# Side-chain swaps in an antibody against bacterial glutaredoxin

The starting design is an antibody Fv modelled against a bacterial glutaredoxin, where it covers several loops and the neighbouring helix and strand residues.

Target: MDLDVKMLGPGCRKCIEITNSIRQVIEENKIKAQIEQISSIDEIAEFGVLSTPAIVIGGDVKCVGRVPDRSEILSWLKKR

Starting design: VH: EVTLKESGPALVKPTQTLTLTCTFSGFSMTDTSMAVGWIRQPPGKALEWLANIFGNDDKAYNPSLKNRLTISKDTSKNQVVLTMTNMDPVDTATYYCARLSIRDNNVWGQGTMVTVSS VL: DIQMTQSPSSLSASVGDRVTITCLASEDIYGLLAWYQQKPGKAPKLLIYAASRLDSGVPSRFSGSGSGTDYTLTISSLQPEDFATYYCQQSSHNTLTFGGGTKVEIK

Predicted structure:
Amino acid sequence: MDLDVKMLGPGCRKCIEITNSIRQVIEENKIKAQIEQISSIDEIAEFGVLSTPAIVIGGDVKCVGRVPDRSEILSWLKKR
Amino acid sequence: EVTLKESGPALVKPTQTLTLTCTFSGFSMTDTSMAVGWIRQPPGKALEWLANIFGNDDKAYNPSLKNRLTISKDTSKNQVVLTMTNMDPVDTATYYCARLSIRDNNVWGQGTMVTVSS
Amino acid sequence: DIQMTQSPSSLSASVGDRVTITCLASEDIYGLLAWYQQKPGKAPKLLIYAASRLDSGVPSRFSGSGSGTDYTLTISSLQPEDFATYYCQQSSHNTLTFGGGTKVEIK
């Protein structure tokens, strides 16, 4: 079953950087996951986060407003 | 019902450290989407954001004040604490804590006035 | 860091007037903008989130619009309870920045 990864953000530079980092971790570790970009303000607001960018994995908000390092990303993708 | 209340000293002398406590109820700081922040307002002036803390203990600070601010939480007590060092008379303001988001569930405390003078 | 320039800083108006307040962001904030109303001695009250969405219980005479860097709050027919100070606030860049405020006074 593929993990659901949602990137909440309007496509700013941090959003692109985070998306690229997540994709690279997925590829390097052969993780079965799908990345969805959520750019609609209405959809972003429904998650209740304080700001963007934000990362949601498996329905849980993992971080808001910062670029996580790769070991953090890996730990979120491998956690049951 | 969500409530937040600020507590701390009403009077601080220049150079001292201010410690403010936000005690809240009706929600828990266990979710990364939950954020509690501090905002101040000098008398007759605009609102100024100071810092946020999230349920996962991530923090964000106003860049112009970052060297003076520390935010922390005690999840078991439903408290968020702000520490601001090297207080100056220009820091005289009403200090608010709030649960903030980019949607319609924002709740503010009543605020506490802190005066910095000799 | 994002600068929010709010104008006018104050205005005088009569009951029934249409009032318009603007905020300019120093860079694109992608519609992640809120409007607050504040009365003397009170905490700010949220009016509008996500540039155009009314908070629960906010009268329909309040509306928000804008995109990119330019945002507007409109009160279509000013009421006595609307005399207050209004602030915009952005939240798109891991910091929160408020505008300088607009005081709406009785003419």
């Amino acid at each position: 079953m593929d993990l659901d990864v949602k990137m909440l953000g309007p496509g700013c530079r941090k959003c692109i950087e985070i998306t690229n980092s997540i994709r690279q971790v997925i590829e390097e570790n052969k993780i079965k996951a799908q990345i969805e970009q959520i750019s609609s303000i209405d959809e972003i607001a429904e998650f209740g986060v304080l700001s963007t960018p934000a990362i949601v994995i498996g329905g849980d908000v993992k971080c808001v407003g910062r670029v996580p390092d790769r070991s953090e990303i890996l730990s979120w993708l491998k956690k049951r | 019902e969500v409530t937040l209340k600020e507590s701390g000293p009403a009077l601080v002398k220049p150079t001292q450290t201010l410690t403010l406590t936000c005690t809240f109820s009706g929600f828990s700081m266990t979710d990364t989407s939950m954020a509690v922040g501090w905002i101040r307002q000098p008398p007759g002036k605009a609102l100024e954001w100071l810092a946020n803390i999230f349920g996962n203990d991530d923090k964000a600070y106003n860049p112009s004040l970052k060297n003076r601010l520390t935010i922390s939480k005690d999840t078991s007590k439903n408290q968020v604490v702000l520490t601001m060092t090297n207080m100056d008379p220009v820091d005289t303001a009403t200090y608010y804590c709030a649960r903030l988001s980019i949607r319609d569930n924002n709740v503010w405390g009543q605020g506490t006035m802190v005066t910095v003078s000799s | 860091d994002i600068q929010m320039t709010q104008s006018p800083s104050s205005l005088s108006a009569s009951v029934g007037d249409r009032v318009t307040i603007t905020c300019l962001a120093s860079e694109d904030i992608y519609g992640l903008l809120a409007w607050y109303q504040q009365k003397p001695g009170k905490a700010p009250k949220l009016l509008i989130y996500a540039a155009s969405r009314l908070d629960s219980g906010v009268p329909s005479r309040f509306s928000g619009s804008g995109s990119g860097t330019d945002y507007t709050l409109t009160i279509s027919s000013l009421q006595p309870e609307d005399f207050a100070t209004y602030y915009c606030q952005q939240s798109s860049h891991n910091t929160l920045t408020f505008g300088g405020g607009t005081k709406v006074e009785i003419k």

Binder residues are marked HC (heavy chain) or LC (light chain), and numbering is sequential along each chain. Target L50 lies among HC A35, N52, F54 and I102 and LC L96. HC T32 and N56 hydrogen-bond to the backbone of target V61 and K62. Salt bridges join HC D58 to target R66, HC R103 to target E46, and LC R53 to target D42.

All structures and binding effects here are computed, so however reasonable they seem, they remain unmeasured predictions. Each variant is made from and compared with the current lead, initially the starting design.

## 1. LC Y49L

What happens when this framework tyrosine becomes leucine?

Prediction: The swap is predicted to be harmless, and the lead stays. A glancing contact with target A45 disappears, while contacts around target V49 to S51 are both gained and lost. The ring seems dispensable.

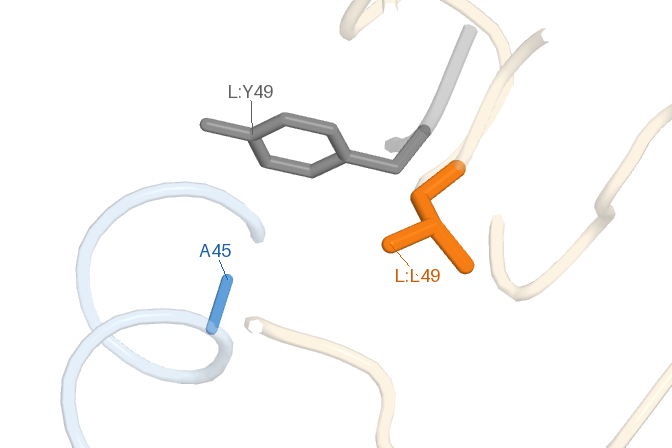
LC Y49L beside target A45, with the old side chain gray, the new one orange and the target blue. Here and below, any dashes link polar atoms that lie close in one sampled model; some don't hold up in repeat predictions, and the text doesn't count them.

## 2. HC R103H

Can histidine replace this CDR-H3 arginine?

Prediction: Histidine is expected to be harmless, but is not adopted. It still touches target A45, giving up target G48 and the bonds to E46. That salt bridge appears nonessential in this setting.

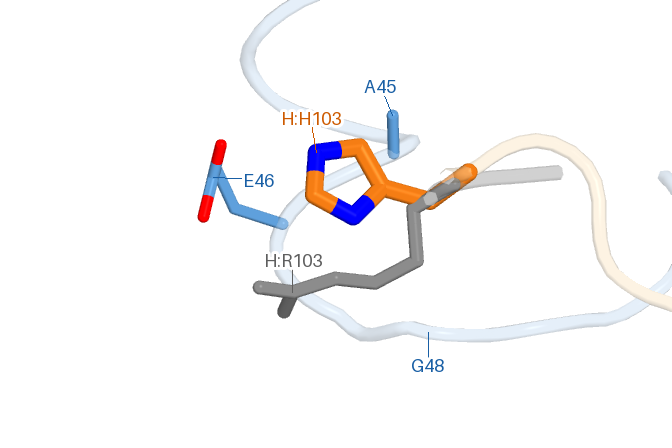
HC R103H with target A45, E46 and G48.

## 3. HC S101R

How does a long, positive side chain fare in place of this CDR-H3 serine?

Prediction: This swap is predicted to be helpful and enters the current lead. Like serine, arginine rests against target G48, and it forms no salt bridge. The benefit may be indirect: HC D58, L100 and I102 gain contacts with target V64, L50 and S51 respectively, although HC S33 loosens from target V61.

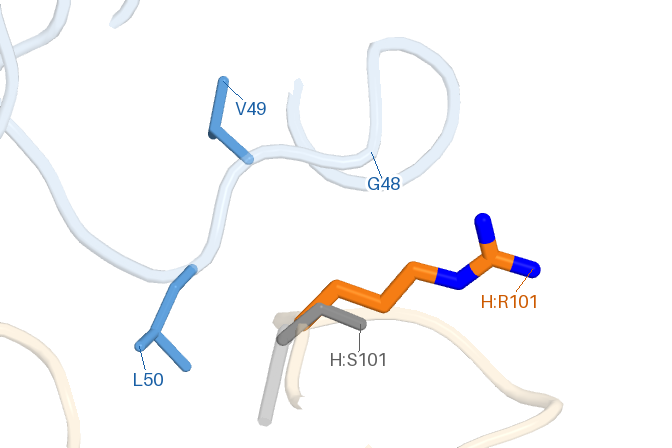
HC S101R near target G48, V49 and L50.

## 4. LC S91D

What does a negative charge do at this CDR-L3 position?

Prediction: Aspartate is computed to be harmful, so serine stays. The hydrogen bond with target S51 survives, but the one to the target L50 backbone goes. A likely reason is that a hydroxyl can donate a hydrogen bond and a carboxylate cannot.

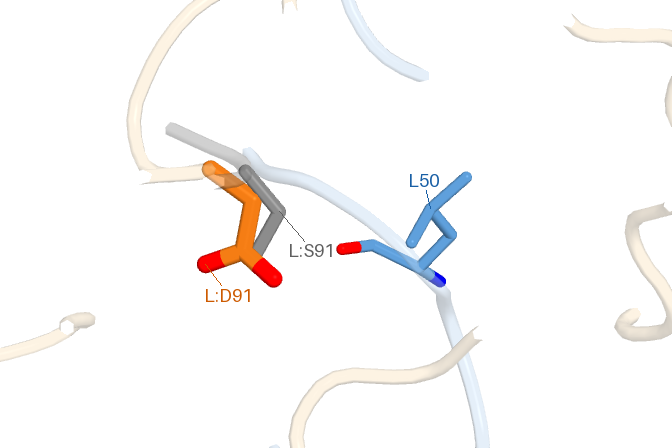
LC S91D beside target L50.

## 5. HC D58P

What follows when this CDR-H2 aspartate becomes proline?

Prediction: A very harmful effect is predicted, and the swap is dropped. Aspartate pairs with target R66 and bonds to the target V64 backbone. Proline's side chain can do neither, though the variant cannot be placed reliably enough to read its contacts.

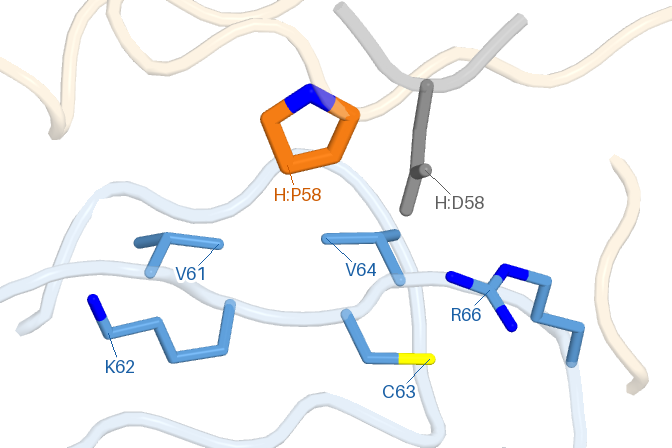
HC D58P with target V61 to V64 and R66.

## 6. HC I102L

Does the position of the side-chain branch matter here in CDR-H3?

Prediction: Moving it is predicted to be harmless; the lead is unchanged. Leucine keeps the backbone bond with target V49 and the packing along V49 to S51. Losing target A45, and HC R101's contact with target G48, apparently costs little.

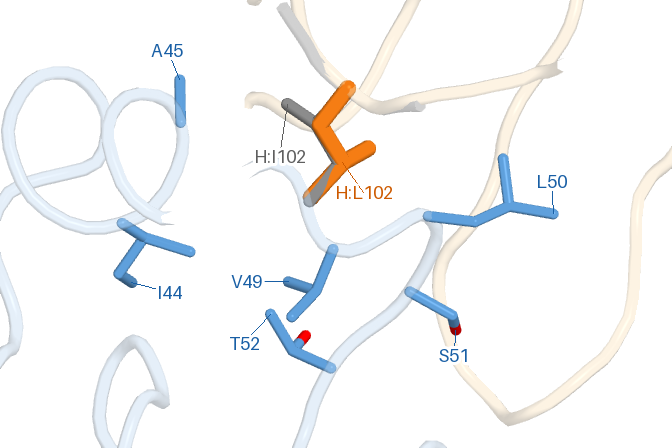
HC I102L among target A45, V49, L50 and S51.

## 7. HC D58T

Can a neutral, polar residue stand in for the CDR-H2 aspartate?

Prediction: Threonine is expected to be very harmful and is set aside. It only grazes target K62 and V64, with neither the R66 salt bridge nor the V64 hydrogen bond. Polarity alone seems insufficient.

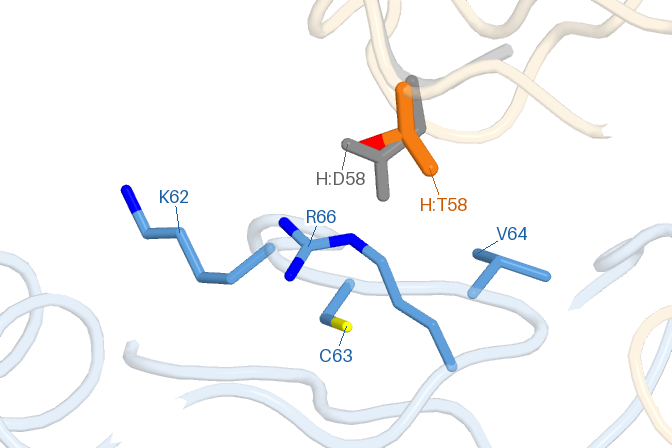
HC D58T near target K62, V64 and R66.

## 8. HC L100F

How does an aromatic ring compare with this CDR-H3 leucine?

Prediction: The ring is modelled as harmful, so leucine remains. Both residues touch target L50, but HC D58 loses its bond to target V64, even as LC H93 gains one to target S51. The extra bulk may shift the fit.

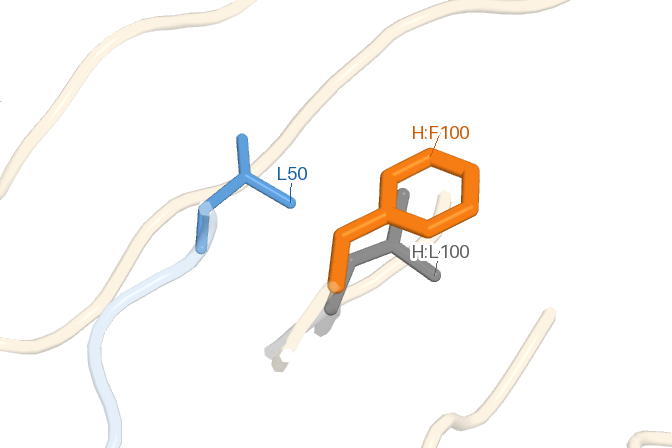
HC L100F beside target L50.

## 9. HC D58W

What if the CDR-H2 aspartate becomes tryptophan?

Prediction: This variant is predicted to be very harmful and is discarded. Packing against target C63 and R66 replaces aspartate's polar bonds, while HC T32 and N56 lose their hydrogen bonds to target V61 and K62. The large ring probably displaces its neighbours from that strand.

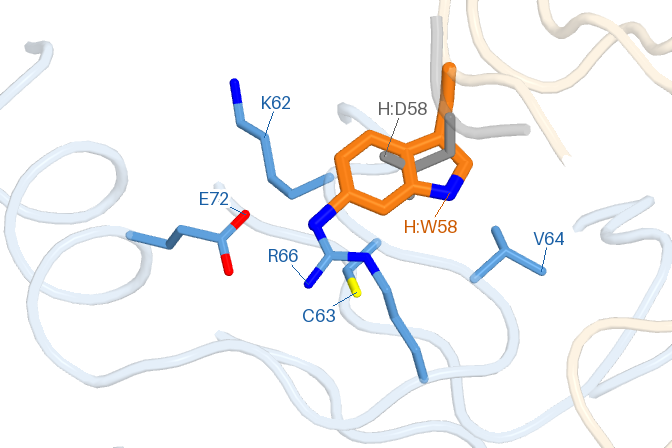
HC D58W with target K62, C63, V64 and R66.

## 10. HC T32I

Is isoleucine interchangeable with this CDR-H1 threonine?

Prediction: No, it is computed to be very harmful, and threonine stays. Threonine both touches target V61 and bonds to its backbone. The missing hydroxyl is a plausible cause, but no dependable structure of the variant's complex confirms it.

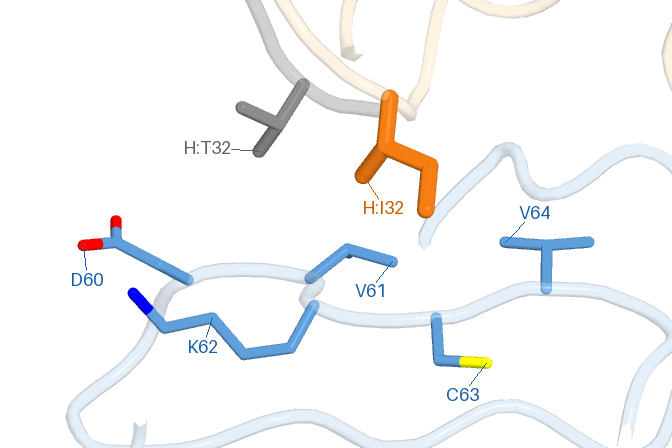
HC T32I along target D60 to V64.

## 11. LC R53Y

What comes of trading this CDR-L2 arginine for tyrosine?

Prediction: The trade is predicted to be harmless, leaving the lead as it is. Tyrosine lies against target D42 and hydrogen-bonds to it, replacing the salt bridge. Positive charge seems optional here.

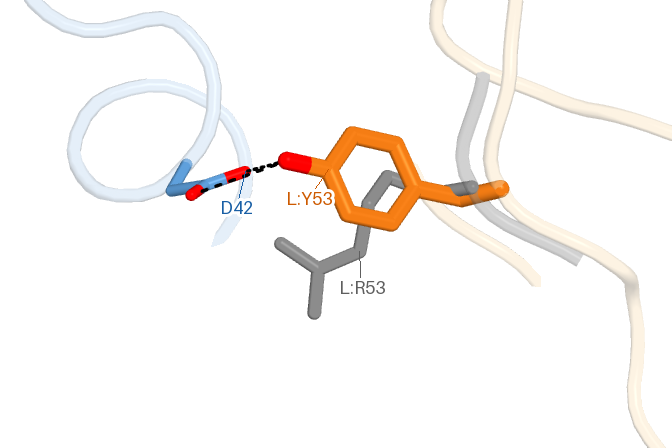
LC R53Y beside target D42.

## 12. LC N94Y

How does tyrosine fare in place of this CDR-L3 asparagine?

Prediction: Expected to be harmless, it is not carried forward. Tyrosine keeps the contact with target G65, adds a backbone bond there and reaches target R66. Lost bonds from HC D58 to target V64 and LC S91 to target S51 may offset those gains.

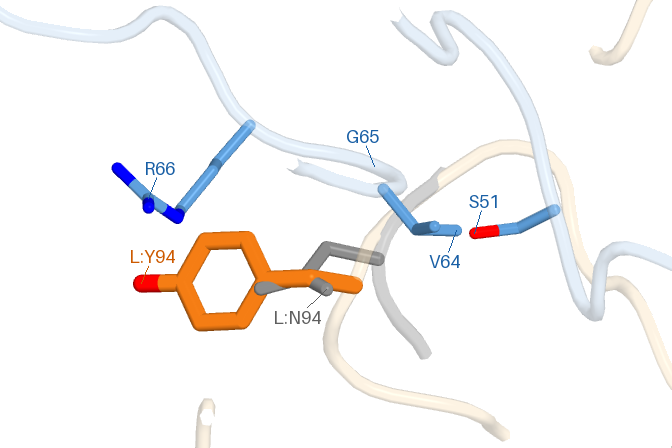
LC N94Y near target S51, V64, G65 and R66.

## 13. HC S33G

What happens if this CDR-H1 side chain is removed?

Prediction: Removal is modelled as harmless, and the lead stands. Serine only skims target F47 to V49 and V61, and glycine still brushes G48 and V61, so there seems little to lose.

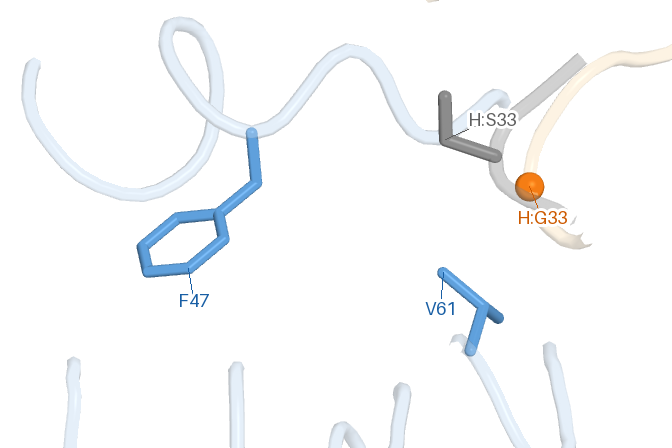
HC S33G with target F47 and V61.

## 14. HC S33W

What if the same serine becomes tryptophan?

Prediction: Tryptophan is predicted to be harmful and is not kept. It turns faint contacts with target F47, V49 and V61 into packing and bonds to the target G59 backbone. However, HC T32 loses its packing against target V61, suggesting that the ring crowds a more valuable neighbour.

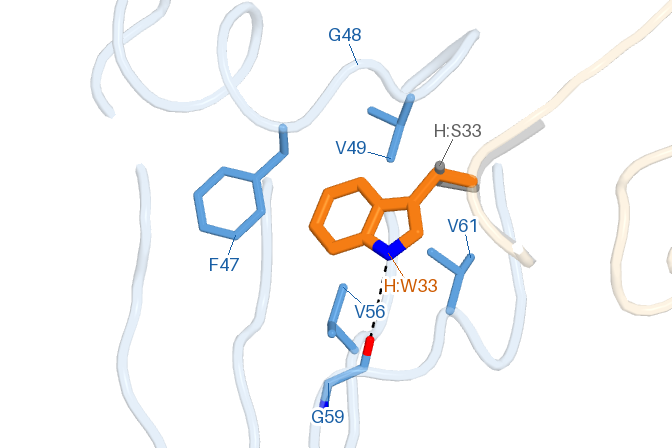
HC S33W among target F47, V49, G59 and V61.

## 15. LC S92L

What does leucine do in place of this CDR-L3 serine?

Prediction: The swap is predicted to be very helpful, and this variant becomes the current lead. Serine hardly meets target S51 and T52, whereas leucine's backbone hydrogen-bonds to T52. Next door, LC H93 gains contacts with target K14 and S51. Since the new bonds use the binder's backbone, leucine may act by settling the loop's shape.

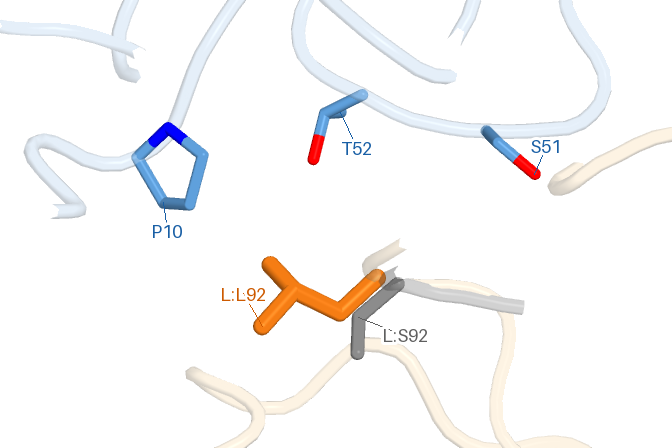
LC S92L near target P10, S51 and T52.

## 16. LC L32I

Does exchanging this CDR-L1 leucine for its isomer matter?

Prediction: Yes, isoleucine is computed to be helpful and joins the current lead. It holds target I41 and T52 but leaves P10, and HC I102 loses its contact with target S51. These contacts do not explain the gain.

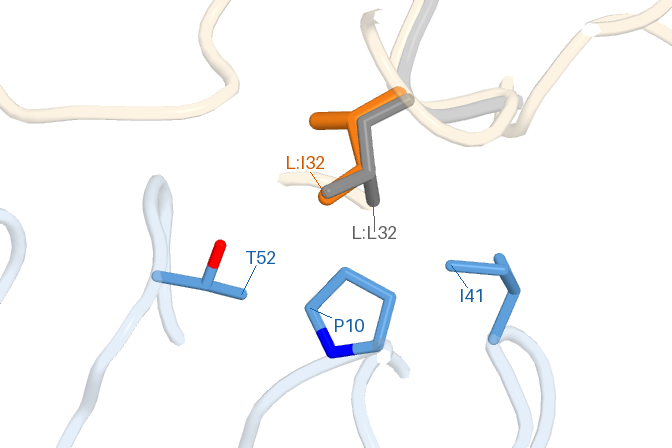
LC L32I with target P10, I41 and T52.

## 17. HC R103I

Can a hydrophobic residue take over from this CDR-H3 arginine?

Prediction: Isoleucine is expected to be very harmful, so arginine stays. Target A45 remains in contact, but G48 and the E46 salt bridge are lost, as is HC N56's bond to target V61. Histidine shed the same bridge harmlessly in an earlier lead, so isoleucine's branched, nonpolar character or the changed background may be responsible.

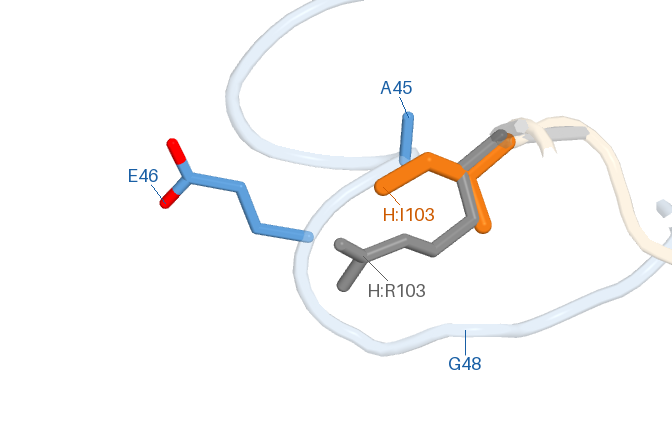
HC R103I near target A45, E46 and G48.

## 18. LC R53P

What follows when the CDR-L2 arginine becomes proline?

Prediction: A harmless change is predicted, and the lead keeps arginine. Proline gives up the salt bridge to target D42 and makes no lasting contact. Together with the tyrosine variant, this suggests the position contributes little.

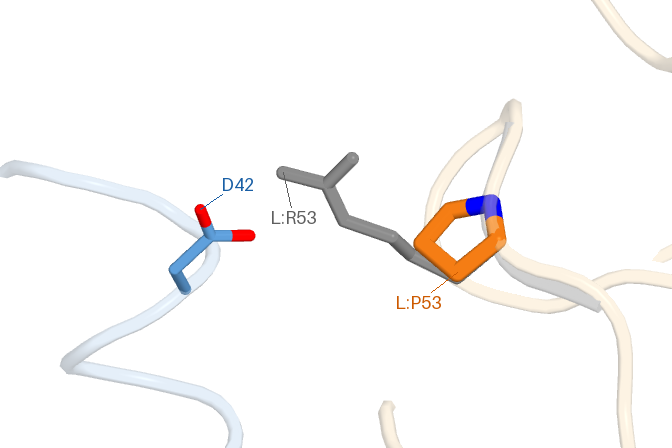
LC R53P beside target D42.

## What this target wants from a binder

The best design carries HC S101R and LC L32I/S92L, and is predicted to bind far better than the start.

Final design: VH: EVTLKESGPALVKPTQTLTLTCTFSGFSMTDTSMAVGWIRQPPGKALEWLANIFGNDDKAYNPSLKNRLTISKDTSKNQVVLTMTNMDPVDTATYYCARLRIRDNNVWGQGTMVTVSS VL: DIQMTQSPSSLSASVGDRVTITCLASEDIYGILAWYQQKPGKAPKLLIYAASRLDSGVPSRFSGSGSGTDYTLTISSLQPEDFATYYCQQSLHNTLTFGGGTKVEIK

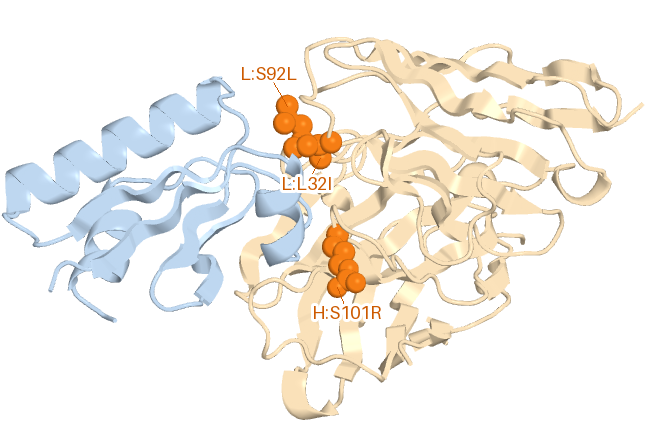
The final complex, with the target pale blue, the binder pale orange and side chains that differ from the start as orange spheres.

The predictions favor aliphatic packing around target L50, with leucine at HC 100 and isoleucine or leucine at HC 102. Around it they favor small polar partners: HC D58 for target V64 and R66, HC T32 for target V61, and LC S91 for the target L50 backbone. Leucine at LC 92 and isoleucine at LC 32 are preferred beside target T52, and arginine at HC 101, though their benefits may be indirect.

The predictions disfavor proline, threonine or tryptophan at HC 58, isoleucine at HC 32 or 103, aspartate at LC 91, and the bulky rings tried at HC 33 and 100. HC 103 accepts arginine or, in the starting design, histidine, while LC 49, 53 and 94 tolerate the swaps tried. Overall, they favor preserving the polar bonds along the target's strand and L50 loop over simply adding bulk.